Nanobody variants against Salmolysin

The nanobody covered a mostly helical surface of Salmolysin, a protein from Eubacteriales. The surface ran from a loop bearing a proline, a lysine and a tyrosine to helices where leucines lay among polar and charged side chains.

Target sequence: MNPIDLIFISTKTMKAYEAFCQPVCKKFQLNQTSFDVLMFLANNPKYNTARDICEIRGIRTGIASVAVDFLVSNGYLLRQSDDIDRRIWRLLITEKSAPIIQEGRAVQQEFGKRLTHGISEEELAAYTQIIQKFKENILAITHNKKGELL

Starting nanobody: QVQLQESGGGLVQAGGSLRLSCTTSGFTFFFSVLSWFRQAPGEEREFVGAIRLADRSTDYADSVKGRFTISRDNAKNTFYLQMNSLKTEDTAVYYCAKAWFTLDPDDPELYTYWGQGTQVTVSS

Computed backbone of the complex, before any changes:
Amino acid sequence: MNPIDLIFISTKTMKAYEAFCQPVCKKFQLNQTSFDVLMFLANNPKYNTARDICEIRGIRTGIASVAVDFLVSNGYLLRQSDDIDRRIWRLLITEKSAPIIQEGRAVQQEFGKRLTHGISEEELAAYTQIIQKFKENILAITHNKKGELL
Amino acid sequence: QVQLQESGGGLVQAGGSLRLSCTTSGFTFFFSVLSWFRQAPGEEREFVGAIRLADRSTDYADSVKGRFTISRDNAKNTFYLQMNSLKTEDTAVYYCAKAWFTLDPDDPELYTYWGQGTQVTVSS
């Protein structure tokens, strides 16, 4: 596998996904990041902090903060202090978000169907195992700085 | 159109075993989560366990962990719940369900497609 393909596929997959989301984003007057945040929270309700959005969904802190502020200001999310650790702010989905979430899930399902077209389940399972190993190696690189660069 | 159909329910004595099947029709997305839920009379729907199609990882409710196993037969478009060491509190209607990928498979609100259910009754 050519190293350039790793970067190319990652970038192009993201752009293709965003193109699939564009009609829903336009309909509900959302930018892509706000839609991404909303869908992440909708699909992963226990992972509902700003830290979860940044660390798991991979959105940069400043960009995520702007999207959260927009979603709260427009009534799609509510901020609530955590009952146990009051320094933690949780982001709760409102009923106003329901139509966006419904259409967003349909878009995500259709994108996944098209992305995996012509790929066998055995090929996808092998790919998933490879991706998991890449994640482990990347974490080791970023957490273990013994002579490593960048 | 995606449809789910459970089978394999019935009456079994405590300590026994039973295997439930869920057959899916229509397109099954690689990024889907397939799950079993159960509901006893007068109670809320309870998560039993899930399998993620992408990496075959599984999650189980604590109440069934070690006793129940989810498996899948890709050739038959079917997934199973093997229930061992059954207890009377396992008596419920068992539902299979399907959702888009989630880190939180135990939330029934995330599931778009549901079967009609199959009764499991565990007698003492």

All structures and effects on binding were computed predictions, not measurements. Residues are numbered sequentially along each chain, not by an antibody scheme.

Variant 1. F30H put histidine in place of a CDR1 phenylalanine that lay against target Thr116 and Leu124. Under this mutation, the predicted interface became weaker than the starting design's. No reliable pose emerged, but a polar ring may have suited the leucine surface poorly.

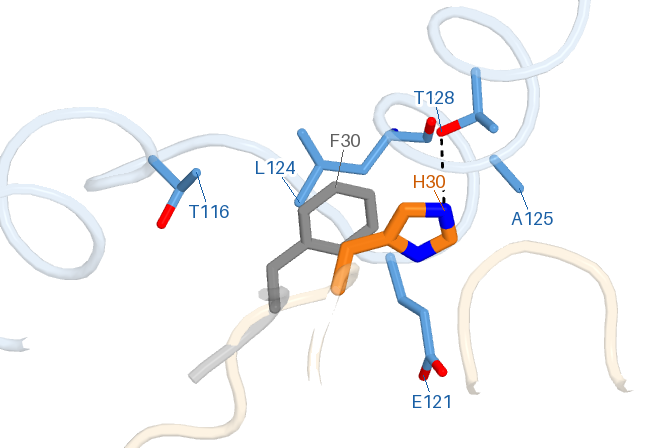
F30H near target Thr116 and Leu124, with the old side chain gray, the new one orange and target residues blue. These views use one predicted model apiece and draw its polar contacts as dashes; the text counts only contacts that most of the models share.

Variant 2. W100F shrank the CDR3 tryptophan that rested on target Gln108, Gln109 and Gly112. The mutation was predicted to be unfavorable for binding relative to the start. The phenylalanine could not be placed with confidence, though a smaller ring might have covered less of the helix in this design.

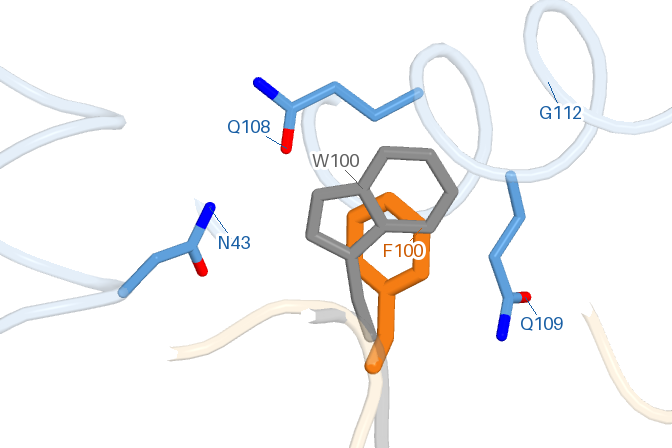
W100F with target Gln108, Gln109 and Gly112.

Variant 3. F29T and T102R changed two loops at once. In CDR1, Phe29 had touched target Gln109 and Lys113, while in CDR3, Thr102 had hydrogen-bonded to the backbone of target Asn43. With the pair, affinity was expected to fall below that of the running best. The pose was uncertain, and either the lost ring or the long, charged arginine could have been responsible.

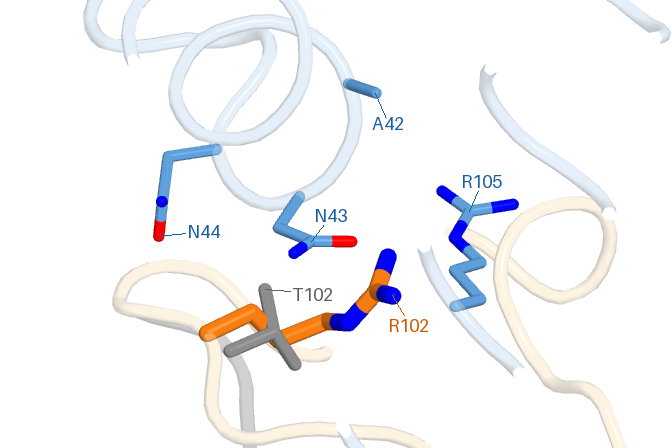
T102R with target Ala42, Asn43, Asn44 and Arg105.

Variant 4. F27Y added a hydroxyl to the CDR1 ring lying against target Lys113, and T112N replaced a CDR3 threonine that grazed target Gln109. In this variant, the modelled interaction was weakened. There was no dependable structure to explain the loss or assign it to one mutation.

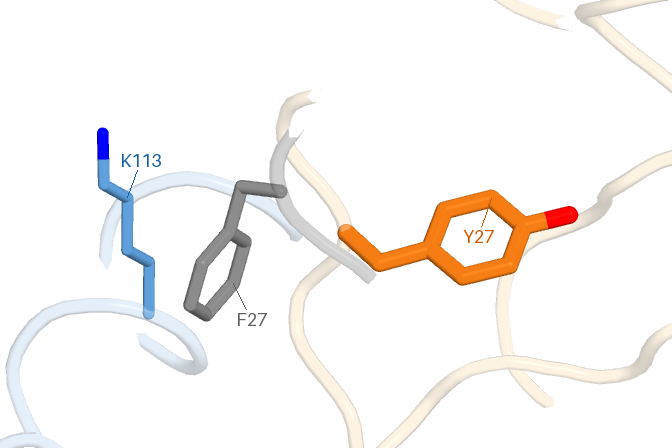
F27Y beside target Lys113.

Variant 5. D104E lengthened a CDR3 aspartate that nestled against the target loop from Asn44 to Tyr47 and hydrogen-bonded to the backbone of Lys46. The prediction was that it greatly weakened the interface. Its new contacts were uncertain, but because the charge was unchanged, the extra methylene probably spoiled a close fit.

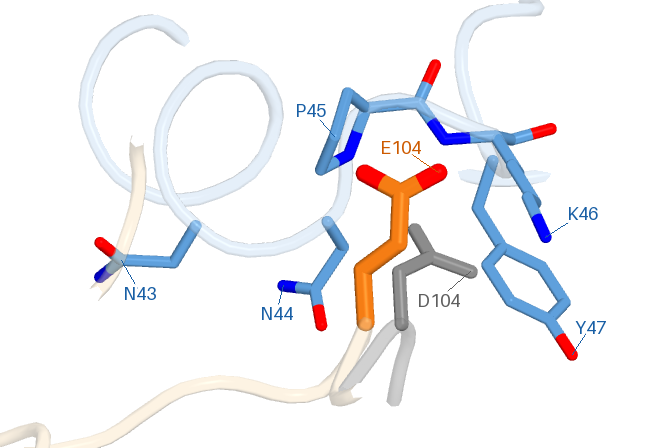
D104E laid onto the earlier design's pose, with target Asn43 through Tyr47.

Variant 6. L103F enlarged a CDR3 leucine that sat among target Asn44, Tyr47 and Ile56 and made a backbone hydrogen bond to Asn44. In predicted binding, it underperformed the running best. No trustworthy pose was obtained, though a rigid ring may have fitted this niche less well than a branched aliphatic chain.

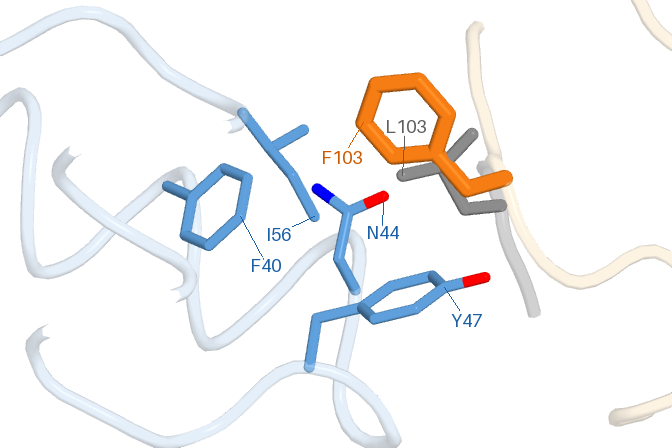
L103F with target Phe40, Asn44, Tyr47 and Ile56.

Variant 7. F31L replaced a CDR1 ring that contacted target Gly112 and Leu115, and D106K reversed the charge of a CDR3 aspartate salt-bridged to target Lys46. Under these mutations, the computed interface became far weaker. The geometry was unresolved, but placing one lysine near another plausibly turned attraction into repulsion.

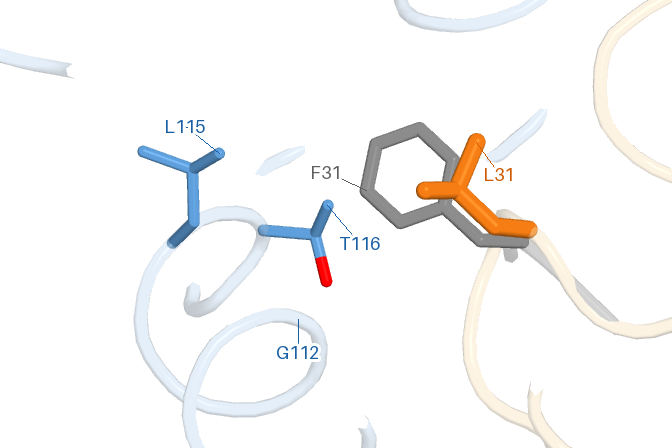
F31L laid onto the earlier design's pose, with target Gly112, Leu115 and Thr116.

Variant 8. D104M put methionine in place of the aspartate that fitted against the target loop and bonded to its Lys46 backbone. It was predicted to be strongly unfavorable for binding. No clear pose resulted. Together with D104E, this suggested that the position needed a side chain both short and able to accept a hydrogen bond.

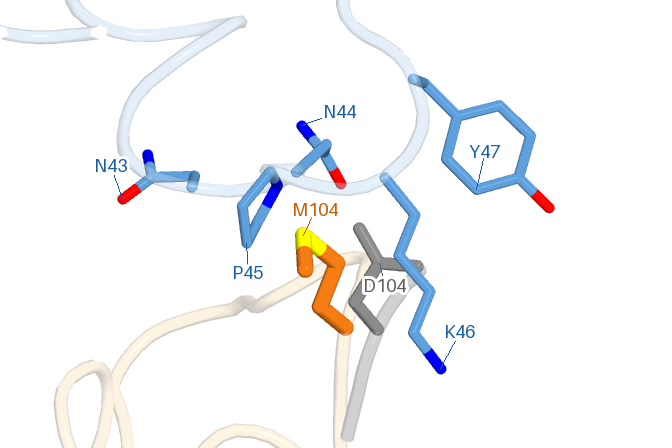
D104M laid onto the earlier design's pose, with target Asn43 through Tyr47.

Variant 9. F31L, this time alone, removed the ring that lay over target Gly112 and Leu115. Affinity was expected to decrease. The leucine's placement was uncertain, but a flat ring may have better covered the helix backbone exposed at the glycine. The loss was smaller than in variant 7, implying that D106K had done additional harm there.

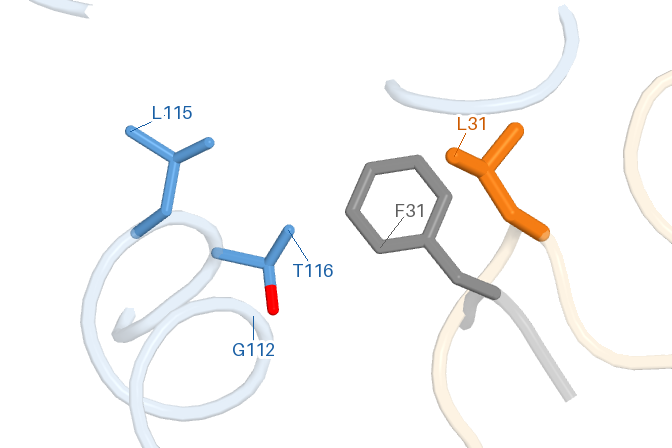
F31L with target Gly112, Leu115 and Thr116.

Variant 10. L110Y put a tyrosine where a CDR3 leucine had touched target Pro45. In this variant, the predicted interaction was weakened. Without a reliable pose, crowding against the target loop was only a possible explanation.

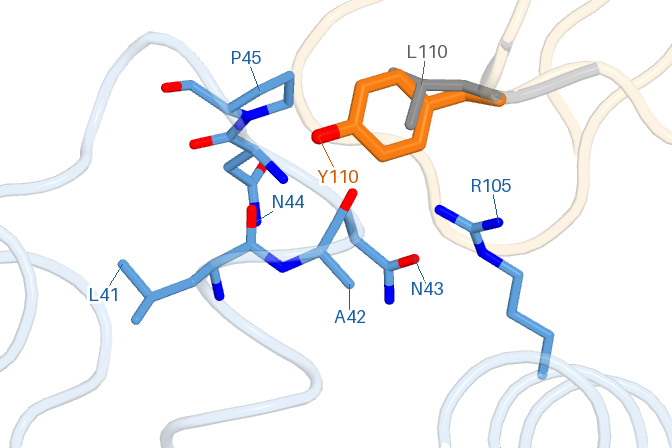
L110Y laid onto the earlier design's pose, with target Asn43, Pro45 and Arg105.

Variant 11. F30D and L103F replaced the phenylalanine on target Thr116 and Leu124 and the leucine among target Asn44, Tyr47 and Ile56. Modelling indicated that the pair greatly weakened the interface, leaving the starting design as the running best. The new contacts could not be established. Since L103F alone had cost less, the aspartate probably added a penalty, perhaps by bringing a charge against the target's leucine.

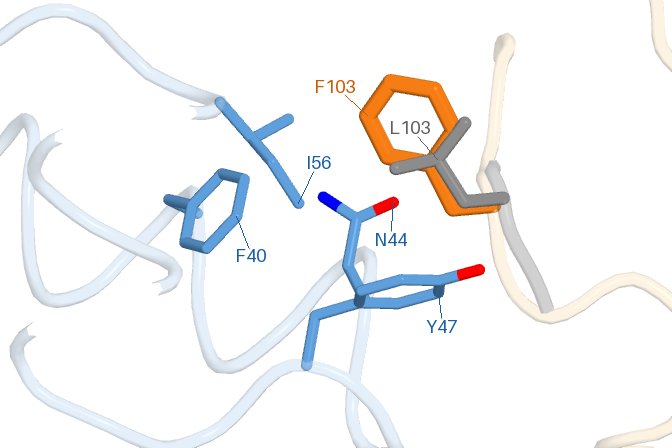
L103F laid onto the earlier design's pose, with target Phe40, Asn44, Tyr47 and Ile56.

Variant 12. F30G removed the side chain resting on target Thr116 and Leu124, and E109T replaced a CDR3 glutamate that brushed target Arg105. In predicted binding, the pair outperformed the running best, and both were carried forward. Gly30 and Thr109 only skimmed those same target residues. Elsewhere, binder Phe29 gained contact with target Gly112, and framework Asn74 gained a hydrogen bond to target Glu122. Glycine may have let CDR1 settle differently without introducing a polar side chain as histidine and aspartate had, but neither mutation was tested alone.

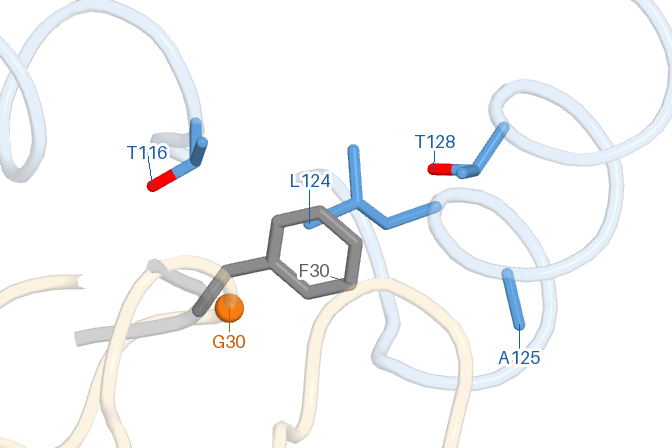
F30G with target Thr116, Leu124, Ala125 and Thr128.

Variant 13. W100F was made in the new running best, where the tryptophan still lay on target Gln108, Gln109 and Gly112. Here it was predicted to be favorable for binding and was kept. Phe100 retained both glutamine contacts and lost the one with Gly112, which did not explain the gain. The contrast with variant 2 suggested that the preferred ring depended on the rest of the binder.

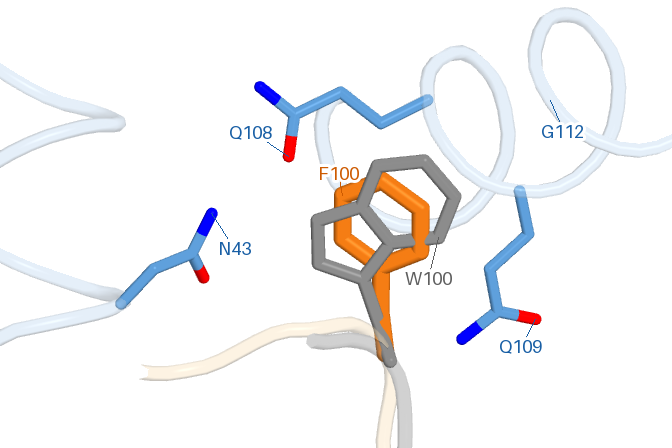
W100F with target Asn43, Gln108, Gln109 and Gly112.

Variant 14. L110V shortened the CDR3 leucine, which by then touched target Asn43 as well as Pro45. Affinity was expected to increase, and the variant became the running best. Valine kept both contacts. In CDR1, Phe29 moved from target Gly112 and Lys113 to Glu121 and Leu124, and binder Phe31 also reached Leu124. A compact side chain may have let the nanobody seat itself differently, consistent with the poorer result for bulky tyrosine.

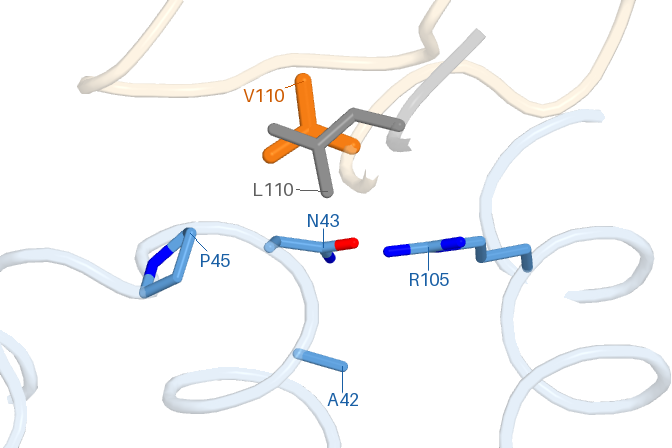
L110V with target Ala42, Asn43, Pro45 and Arg105.

Variant 15. A54S added a hydroxyl in CDR2, and F100W restored the CDR3 tryptophan. Ala54 had touched target Leu124 and used its backbone to hydrogen-bond with target Thr128 and the backbone of Ala125, while Phe100 had come to touch only target Gln108. In this variant, the modelled interaction was strengthened, and both mutations were kept. Ser54 made the same contacts as alanine, Trp100 added target Gly112, and binder Asn74 lost a hydrogen bond it had by then formed to target Glu121. Wider coverage by the tryptophan may have helped in this setting, but its effect could not be separated from the serine's.

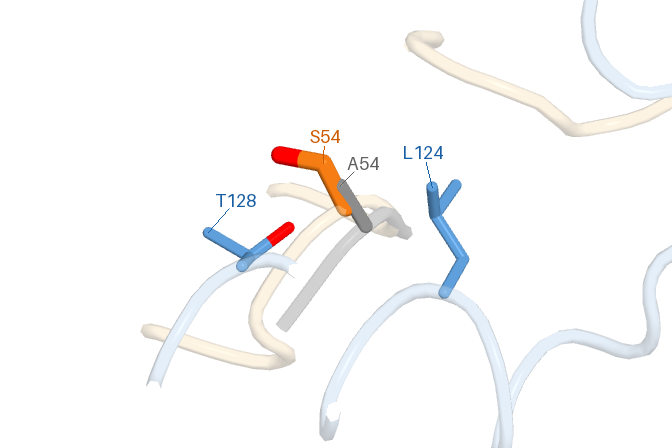
A54S with target Leu124 and Thr128.

Variant 15 was the best design overall. It differed from the start by F30G, A54S, E109T and L110V, ranked far above it in predicted binding, and had a confidently modelled interface.

Final nanobody: QVQLQESGGGLVQAGGSLRLSCTTSGFTFGFSVLSWFRQAPGEEREFVGAIRLSDRSTDYADSVKGRFTISRDNAKNTFYLQMNSLKTEDTAVYYCAKAWFTLDPDDPTVYTYWGQGTQVTVSS

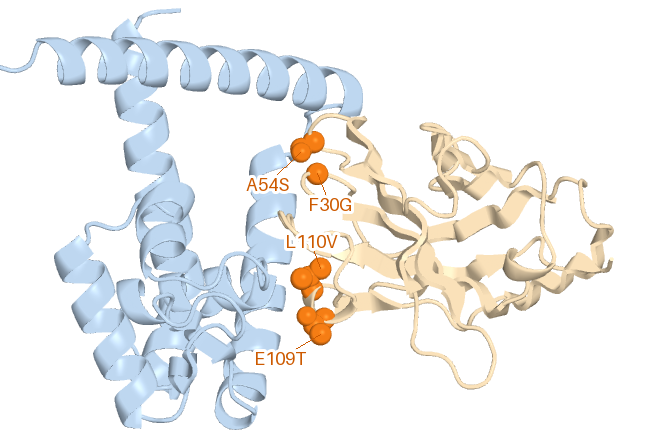
The whole final complex, with the target pale blue, the binder pale orange and the side chains that differ from the start as orange spheres.

At the target's loop, the predictions favored a closely fitting CDR3. Binder Thr102 bonded to the backbone of target Asn43, and aliphatic Leu103 lay against target Tyr47 and Ile56. The short carboxylate of Asp104 met the backbone of target Lys46, whose charge was paired with binder Asp106, and compact Val110 sat beside target Pro45.

Along the helices, they favored aromatic rings at binder positions 31 and 100, over target Gly112 and Leu115 and over Gln108 respectively. The choice between phenylalanine and tryptophan at 100 depended on context. A small residue at binder position 54 offered its backbone to target Ala125 and Thr128, while binder Arg56 and Arg72 formed salt bridges with target Glu122 and Glu121, although neither arginine was varied. Binder Gly30 and Thr109 were favored as a pair.

The predictions argued most strongly against a longer side chain at binder position 104 and, judging from paired mutations, against lysine at 106 or aspartate at 30. They also disfavored aromatic rings at 103 and 110, histidine at 30 and leucine at 31.